# A helical minibinder against a family 28 glycosyl transferase domain

The surface covered by this binder was mostly helical, with a hydrophobic stretch of leucine, phenylalanine, valine and proline beside a cluster of glutamates. It belonged to a glycosyl transferase family 28 C-terminal domain-containing protein from Streptophytina.

Target: MGHGGKVFVTVGTTLFDALITAVDTQECKAALARQGYSSLVLQIGRGSYLPSKDDVGGLLKVDFFTFSPDLKEHLSSADLVISHAGSGSIFETLRMGKPLIVVVNEALMDNHQAELAEELAAQKYLLYASPGTLLKTITKMDLDSLVPYKPSNPAALVKSLNSFLGFHDD

Starting binder, 72 residues: MSSLEEQVRRQRAELRAALRRFEQVQRRVNADPGADREELQREEDREVARLFSARRRYRELRRALAALRRAQ

Predicted structure:
Amino acid sequence: MGHGGKVFVTVGTTLFDALITAVDTQECKAALARQGYSSLVLQIGRGSYLPSKDDVGGLLKVDFFTFSPDLKEHLSSADLVISHAGSGSIFETLRMGKPLIVVVNEALMDNHQAELAEELAAQKYLLYASPGTLLKTITKMDLDSLVPYKPSNPAALVKSLNSFLGFHDD
Amino acid sequence: MSSLEEQVRRQRAELRAALRRFEQVQRRVNADPGADREELQREEDREVARLFSARRRYRELRRALAALRRAQ
Repeated sequence: MGHGGKVFVTVGTTLFDALITAVDTQECKAALARQGYSSLVLQIGRGSYLPSKDDVGGLLKVDFFTFSPDLKEHLSSADLVISHAGSGSIFETLRMGKPLIVVVNEALMDNHQAELAEELAAQKYLLYASPGTLLKTITKMDLDSLVPYKPSNPAALVKSLNSFLGFHDD
Repeated sequence: MSSLEEQVRRQRAELRAALRRFEQVQRRVNADPGADREELQREEDREVARLFSARRRYRELRRALAALRRAQ
């Protein structure tokens, strides 16, 4: 029995039951417990699926809520965050230095969130998954390989892109 | 062939516009460190997200064009 790590799952204020149901499987909860986590808290947002509070034989305490004024406390106390692909959620989590798995809702018509998540995963700031690949991602993850996201990274990116694009050579 | 080249040119222009918008936000952040940091941070997050997405689309189009030219 580990000293306890907290997994925070969030869909923000959106409806993304596919993520919640993927986490709520016995297999996914058992994988989290095997990784040493002892607490799982899910923000289900506007979703209608209510997670089971089954606790994997006492190894994983499960709680959930729809909305909370204490979202920042949930993020800051987490040892792993599993999040929908909202840019605000992604960058707030990364700024806190939390390991992050972003789960993309492939059914959405707006692909800009998937593009962001894929690019950040390519830079190794986070892990990218879908509801169908989440269990495999959790089982095989190497969180120590993730690169910290620094607040100054956007300024460095802008310098790099201006040079690459030849902005002043128009 | 010209269609893909046009897409690359158009996406380059979109990426350039996204860079300009981000730079505008960055100037506001740097000019007023006492401003409402939470609101400015949210604006910055949105523009960074748009910038990463535009960069990815541009790179993918550039790769597609390069692959097409090698096949010829």

All structures and binding outcomes were computed, not measured. Each design was made from the running best and compared with it. Substituted residues are the binder's, and their contact partners are the target's.

## Glutamate 23 to isoleucine, aspartate 45 to serine

Glu23, in the binder's first helix, touched Val158 and hydrogen-bonded to Asn162. Asp45, in the second, met Phe91 and formed a salt bridge with Arg95. Predicted binding was on par with that of the starting design, which was retained. Both polar links vanished, but the binder shifted and its Phe22 reached Phe91, perhaps compensating.

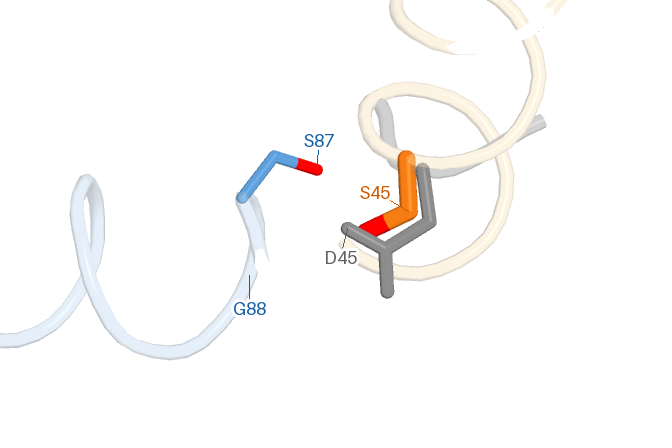
Aspartate 45 to serine near target Ser87 and Gly88, with the old binder overlaid on the new pose (old side chain gray, new orange, target blue). Each close-up shows one of several predicted models, with close polar atoms joined by dashes; the text goes by what most predictions agree on, which may be fewer bonds.

## Arginine 16 to tyrosine, arginine 20 to isoleucine

In the first helix, Arg16 lay against Phe167 and paired with Asp170, while Arg20 had no steady partner. The variant was predicted to bind less avidly than the running best. It could not be placed reliably, leaving the cause unclear.

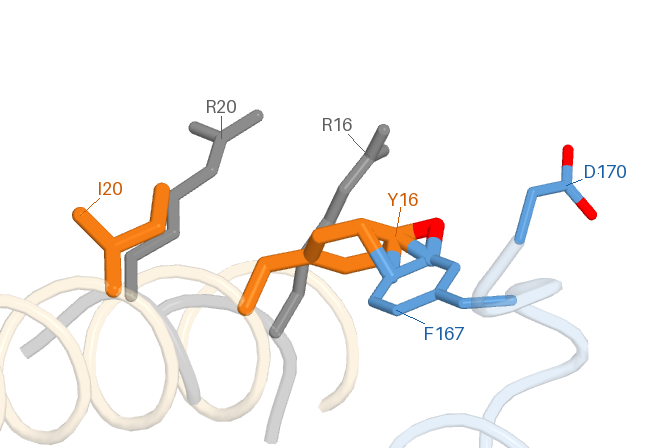
Arginine 16 to tyrosine and arginine 20 to isoleucine, with target Phe167 and Asp170.

## Glutamate 23 to tyrosine, arginine 62 to lysine

Glu23 contacted Val158 and Asn162, and Arg62 grazed Phe164. With the substitutions introduced, modelled affinity held steady, and neither was kept. Lys62 made no lasting contact. Tyr23 reproduced both glutamate contacts, suggesting that they needed no negative charge.

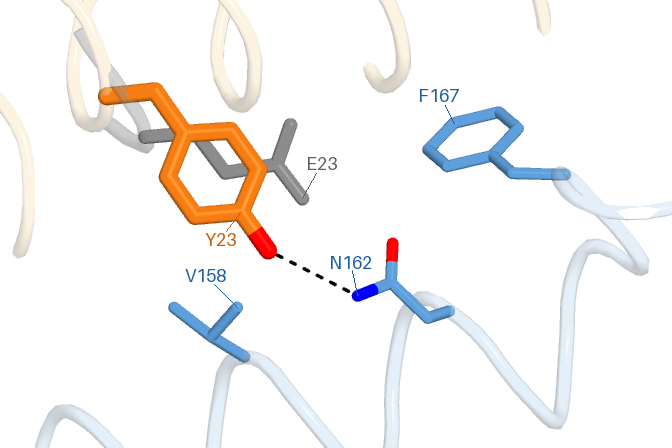
Glutamate 23 to tyrosine, with target Val158 and Asn162.

## Leucine 19 to valine, arginine 20 to methionine

Leu19 sat among Val158, Leu161 and Phe167, whereas Arg20 lacked a partner. The predicted interaction benefited greatly, and this became the running best. Val19 kept the same partners and Met20 found none, while binder Leu15 moved from Leu165 to Leu161 and binder Leu51 reached Val158. The shorter valine may have let the helices settle closer, though neither substitution was tested alone.

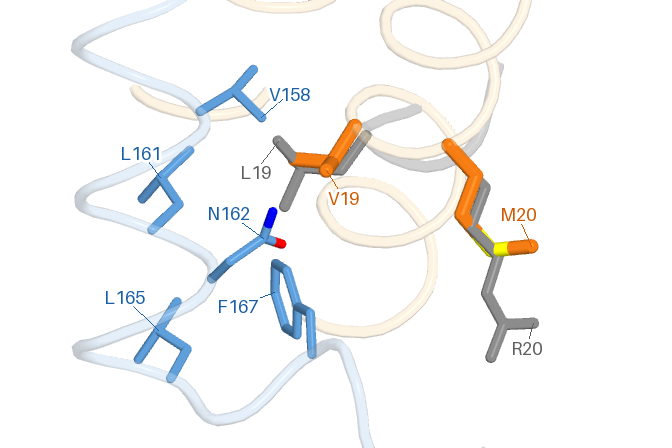
Leucine 19 to valine and arginine 20 to methionine, with target Val158, Leu161 and Phe167.

## Arginine 55 to lysine, arginine 57 to methionine

In the second helix, Arg55 paired with Glu119 and touched Leu157. Arg57 paired with Glu115 and hydrogen-bonded to His112. Computed binding was far worse than that of the running best, and no dependable arrangement emerged. Methionine lacks charge and lysine offers fewer hydrogen bonds than arginine, so the hold on the glutamates probably weakened.

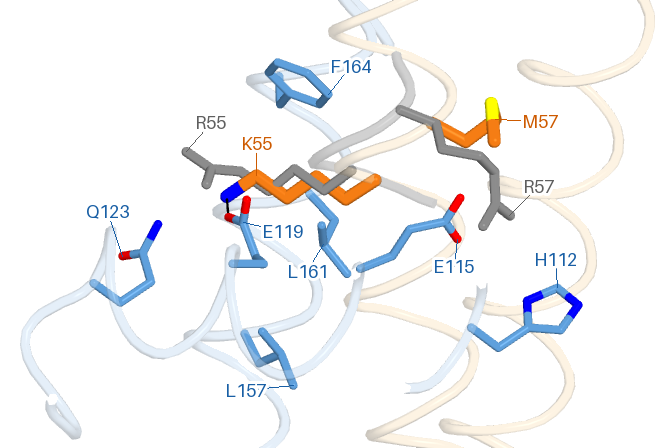
Arginine 55 to lysine and arginine 57 to methionine, with target His112, Glu115 and Glu119.

## Alanine 49 to glycine, serine 53 to valine

Midway along the second helix, Ala49 rested on Leu116, and Ser53 brushed His112, Glu115 and Leu116. The variant was expected to bind more avidly than the running best and replaced it. Gly49 made little contact, but Val53 pressed against Glu115 and Leu116, and binder Phe52 gained Phe91. Valine's added nonpolar surface plausibly outweighed the lost methyl group.

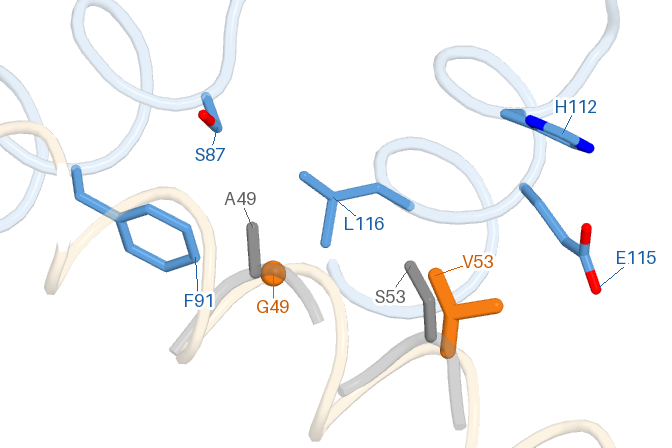
Alanine 49 to glycine and serine 53 to valine, with target Phe91, Glu115 and Leu116.

## Glutamate 39 to arginine, valine 48 to glycine

Glu39 had no regular partner, while Val48 lay against Phe91 and Pro154. With these substitutions, predicted affinity fell. Arg39 also went unpartnered, and Gly48 only skimmed Phe91, probably leaving a hydrophobic gap.

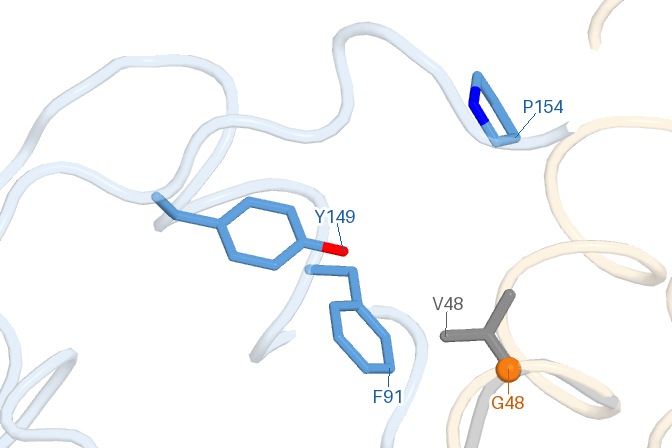
Valine 48 to glycine, with target Phe91 and Pro154.

## Aspartate 45 to tyrosine, arginine 50 to asparagine

Asp45 fitted against Gly88 and Phe91 and paired with Arg95, while Arg50 made no steady contact. The modelled interaction suffered badly. Tyr45 lay against Arg95, Tyr149 and Pro151 in a shifted pose, hydrogen-bonding to Tyr149. The ring may have been too large for aspartate's niche.

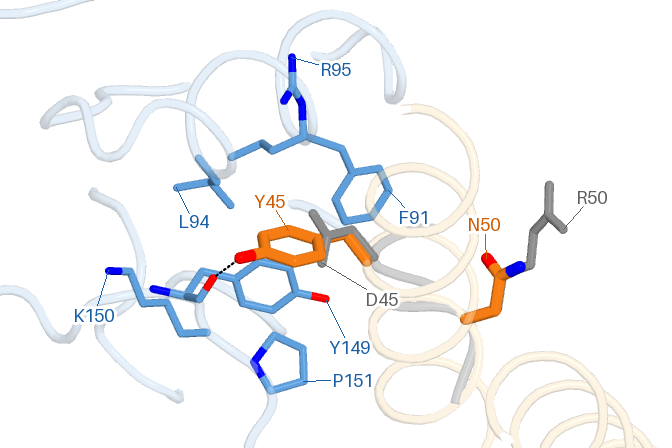
Aspartate 45 to tyrosine and arginine 50 to asparagine, with target Arg95, Tyr149 and Pro151 and the old binder overlaid on the new pose.

## Arginine 16 to threonine, phenylalanine 22 to tyrosine

Arg16 engaged Phe167 and Asp170, and Phe22 covered Pro154, Ala155 and Val158. Predicted binding was on par with that of the running best, which stood. Tyr22 kept the ring's contacts, while Thr16 merely grazed Leu165, suggesting that the Asp170 salt bridge was dispensable.

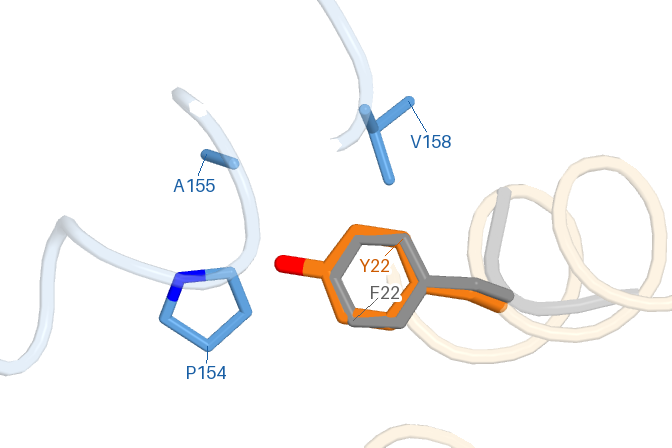
Phenylalanine 22 to tyrosine, with target Pro154, Ala155 and Val158.

## Arginine 16 to valine, aspartate 45 to phenylalanine

Arg16 and Asp45 formed salt bridges with Asp170 and Arg95, respectively. The variant was predicted to bind far less avidly than the running best, and its placement was uncertain. Each bridge had been lost harmlessly before, so bulk at position 45 seemed the likelier cause.

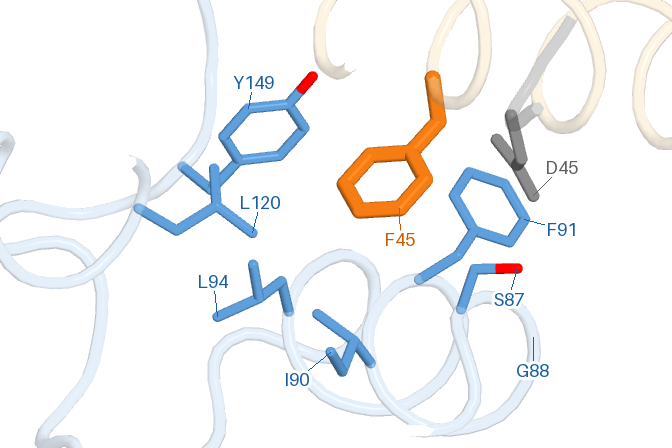
Aspartate 45 to phenylalanine, with target Ser87, Gly88 and Phe91.

## Leucine 15 to phenylalanine, aspartate 45 to lysine

Leu15 touched Leu161 and Phe167, and Asp45 paired with Arg95. With both replaced, computed affinity fell sharply. The binder docked differently, with Phe15 on Phe164 and Leu165, and Lys45 just reaching Ser87. Repulsion between lysine and Arg95, the larger ring at 15, or both could have displaced it.

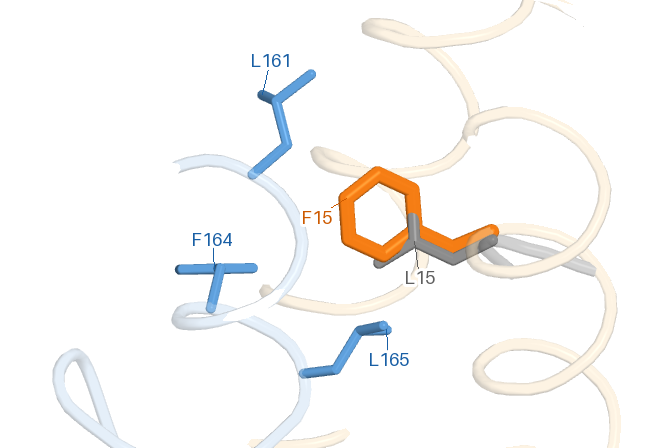
Leucine 15 to phenylalanine, with target Leu161, Phe164 and Leu165 and the old binder overlaid on the new pose.

## Arginine 16 to glutamate, glutamine 41 to leucine

Arg16 held Phe167 and Asp170, and Gln41 leaned on Arg95. The predicted interaction suffered severely. Glu16 touched Leu165, Leu41 lost Arg95, and binder Arg12, Leu15 and Val19 lost Phe167. Since threonine had been tolerated at 16, repulsion from Asp170 or the loss of glutamine's contact may have been responsible.

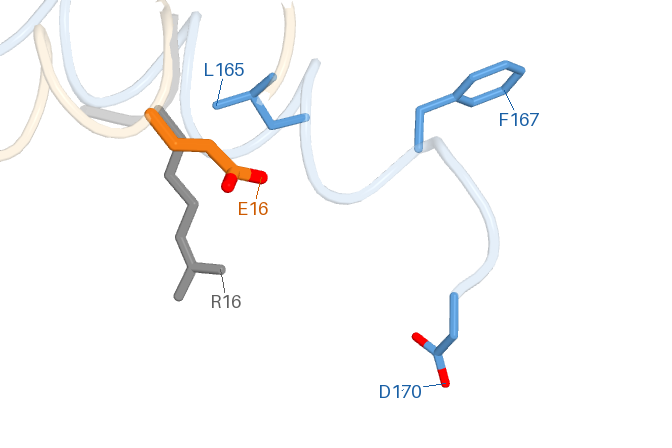
Arginine 16 to glutamate, with target Leu165, Phe167 and Asp170.

## Valine 48 to leucine, phenylalanine 52 to tyrosine

Val48 met Phe91 and Pro154. One helical turn along, Phe52 met Phe91, Glu119 and Leu120. Modelled binding was better than that of the running best, and both substitutions were carried forward. Leu48 kept valine's partners, while Tyr52 added Leu116, Leu157 and a hydrogen bond to Tyr149. Its hydroxyl plausibly anchored the ring among the leucines, although Leu48 may have contributed.

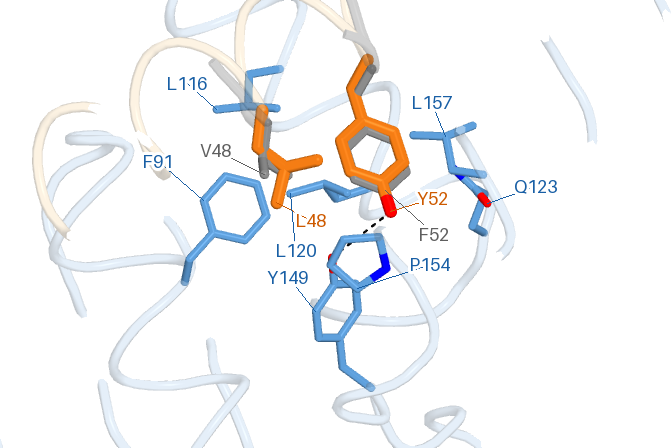
Valine 48 to leucine and phenylalanine 52 to tyrosine, with target Phe91, Tyr149 and Pro154.

## Glutamate 23 to lysine, arginine 50 to asparagine

Glu23 still contacted Val158 and Asn162, and Arg50 remained unpartnered. The variant was expected to bind about as well as the running best and was not adopted. Lys23 kept both contacts and added a salt bridge to Asp169, perhaps too exposed to water to matter.

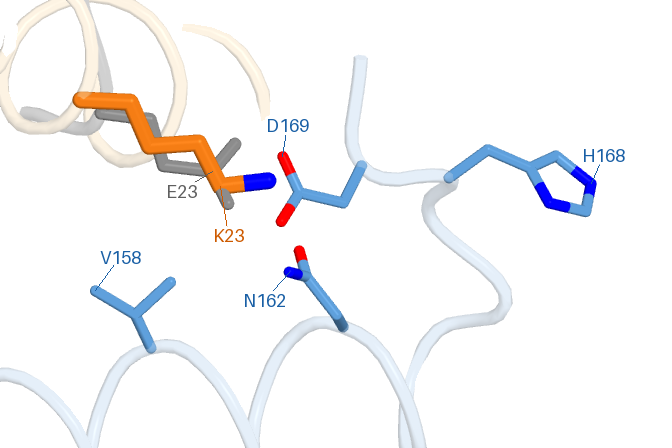
Glutamate 23 to lysine, with target Val158, Asn162 and Asp169.

## Leucine 48 to valine, valine 53 to glutamate

Leu48 covered Phe91 and Pro154, and Val53 adjoined Glu115 and Leu116. With these substitutions, predicted affinity fell steeply, and no trustworthy pose was found. Valine had served at 48 before, so a negative charge beside Glu115 was the stronger suspect.

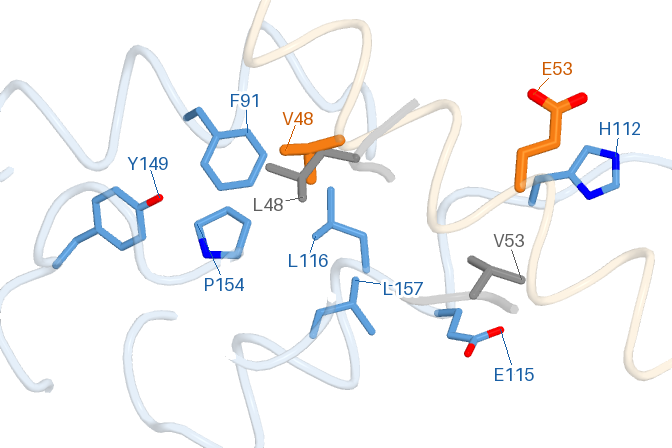
Leucine 48 to valine and valine 53 to glutamate, with target Phe91, Glu115 and Leu116.

## Glycine 49 to alanine, tyrosine 52 to phenylalanine

Gly49 skimmed Phe91 and Leu116, while Tyr52 lay among the target's leucines and bonded to Tyr149. The computed interaction suffered. Ala49 regained Leu116, but Phe52 lost Leu116, Leu157 and the hydrogen bond. This again pointed to the hydroxyl, without excluding crowding by alanine.

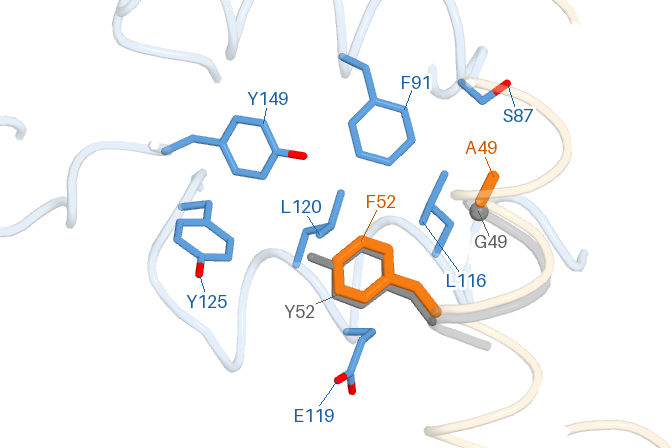
Glycine 49 to alanine and tyrosine 52 to phenylalanine, with target Phe91, Leu116 and Tyr149.

## What this target wants from a binder

The overall best design, predicted to bind far better than the start, combined leucine 19 to valine, arginine 20 to methionine, valine 48 to leucine, alanine 49 to glycine, phenylalanine 52 to tyrosine and serine 53 to valine.

Final binder: MSSLEEQVRRQRAELRAAVMRFEQVQRRVNADPGADREELQREEDRELGRLYVARRRYRELRRALAALRRAQ

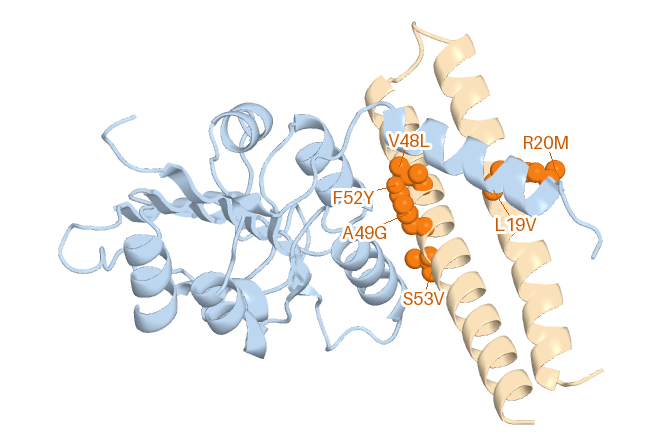
The final complex, with the target pale blue, the binder pale orange and substituted side chains as orange spheres.

Because substitutions came in pairs, individual preferences remained inferences. The predictions favored aliphatic residues at binder positions 15 and 19 against Leu161, at 48 against Phe91 and Pro154, and at 53 against Leu116. They also favored tyrosine at 52, bonded to Tyr149, and arginines at 55 and 57, facing Glu119 and Glu115. Position 45 suited a small residue such as aspartate, position 22 accepted either ring tried, and position 23 was permissive.

The predictions disfavored aromatic residues or lysine at binder position 45, glycine at 48, replacing the arginines at 55 and 57, and glutamate at 16 or 53, close to the target's own acidic side chains.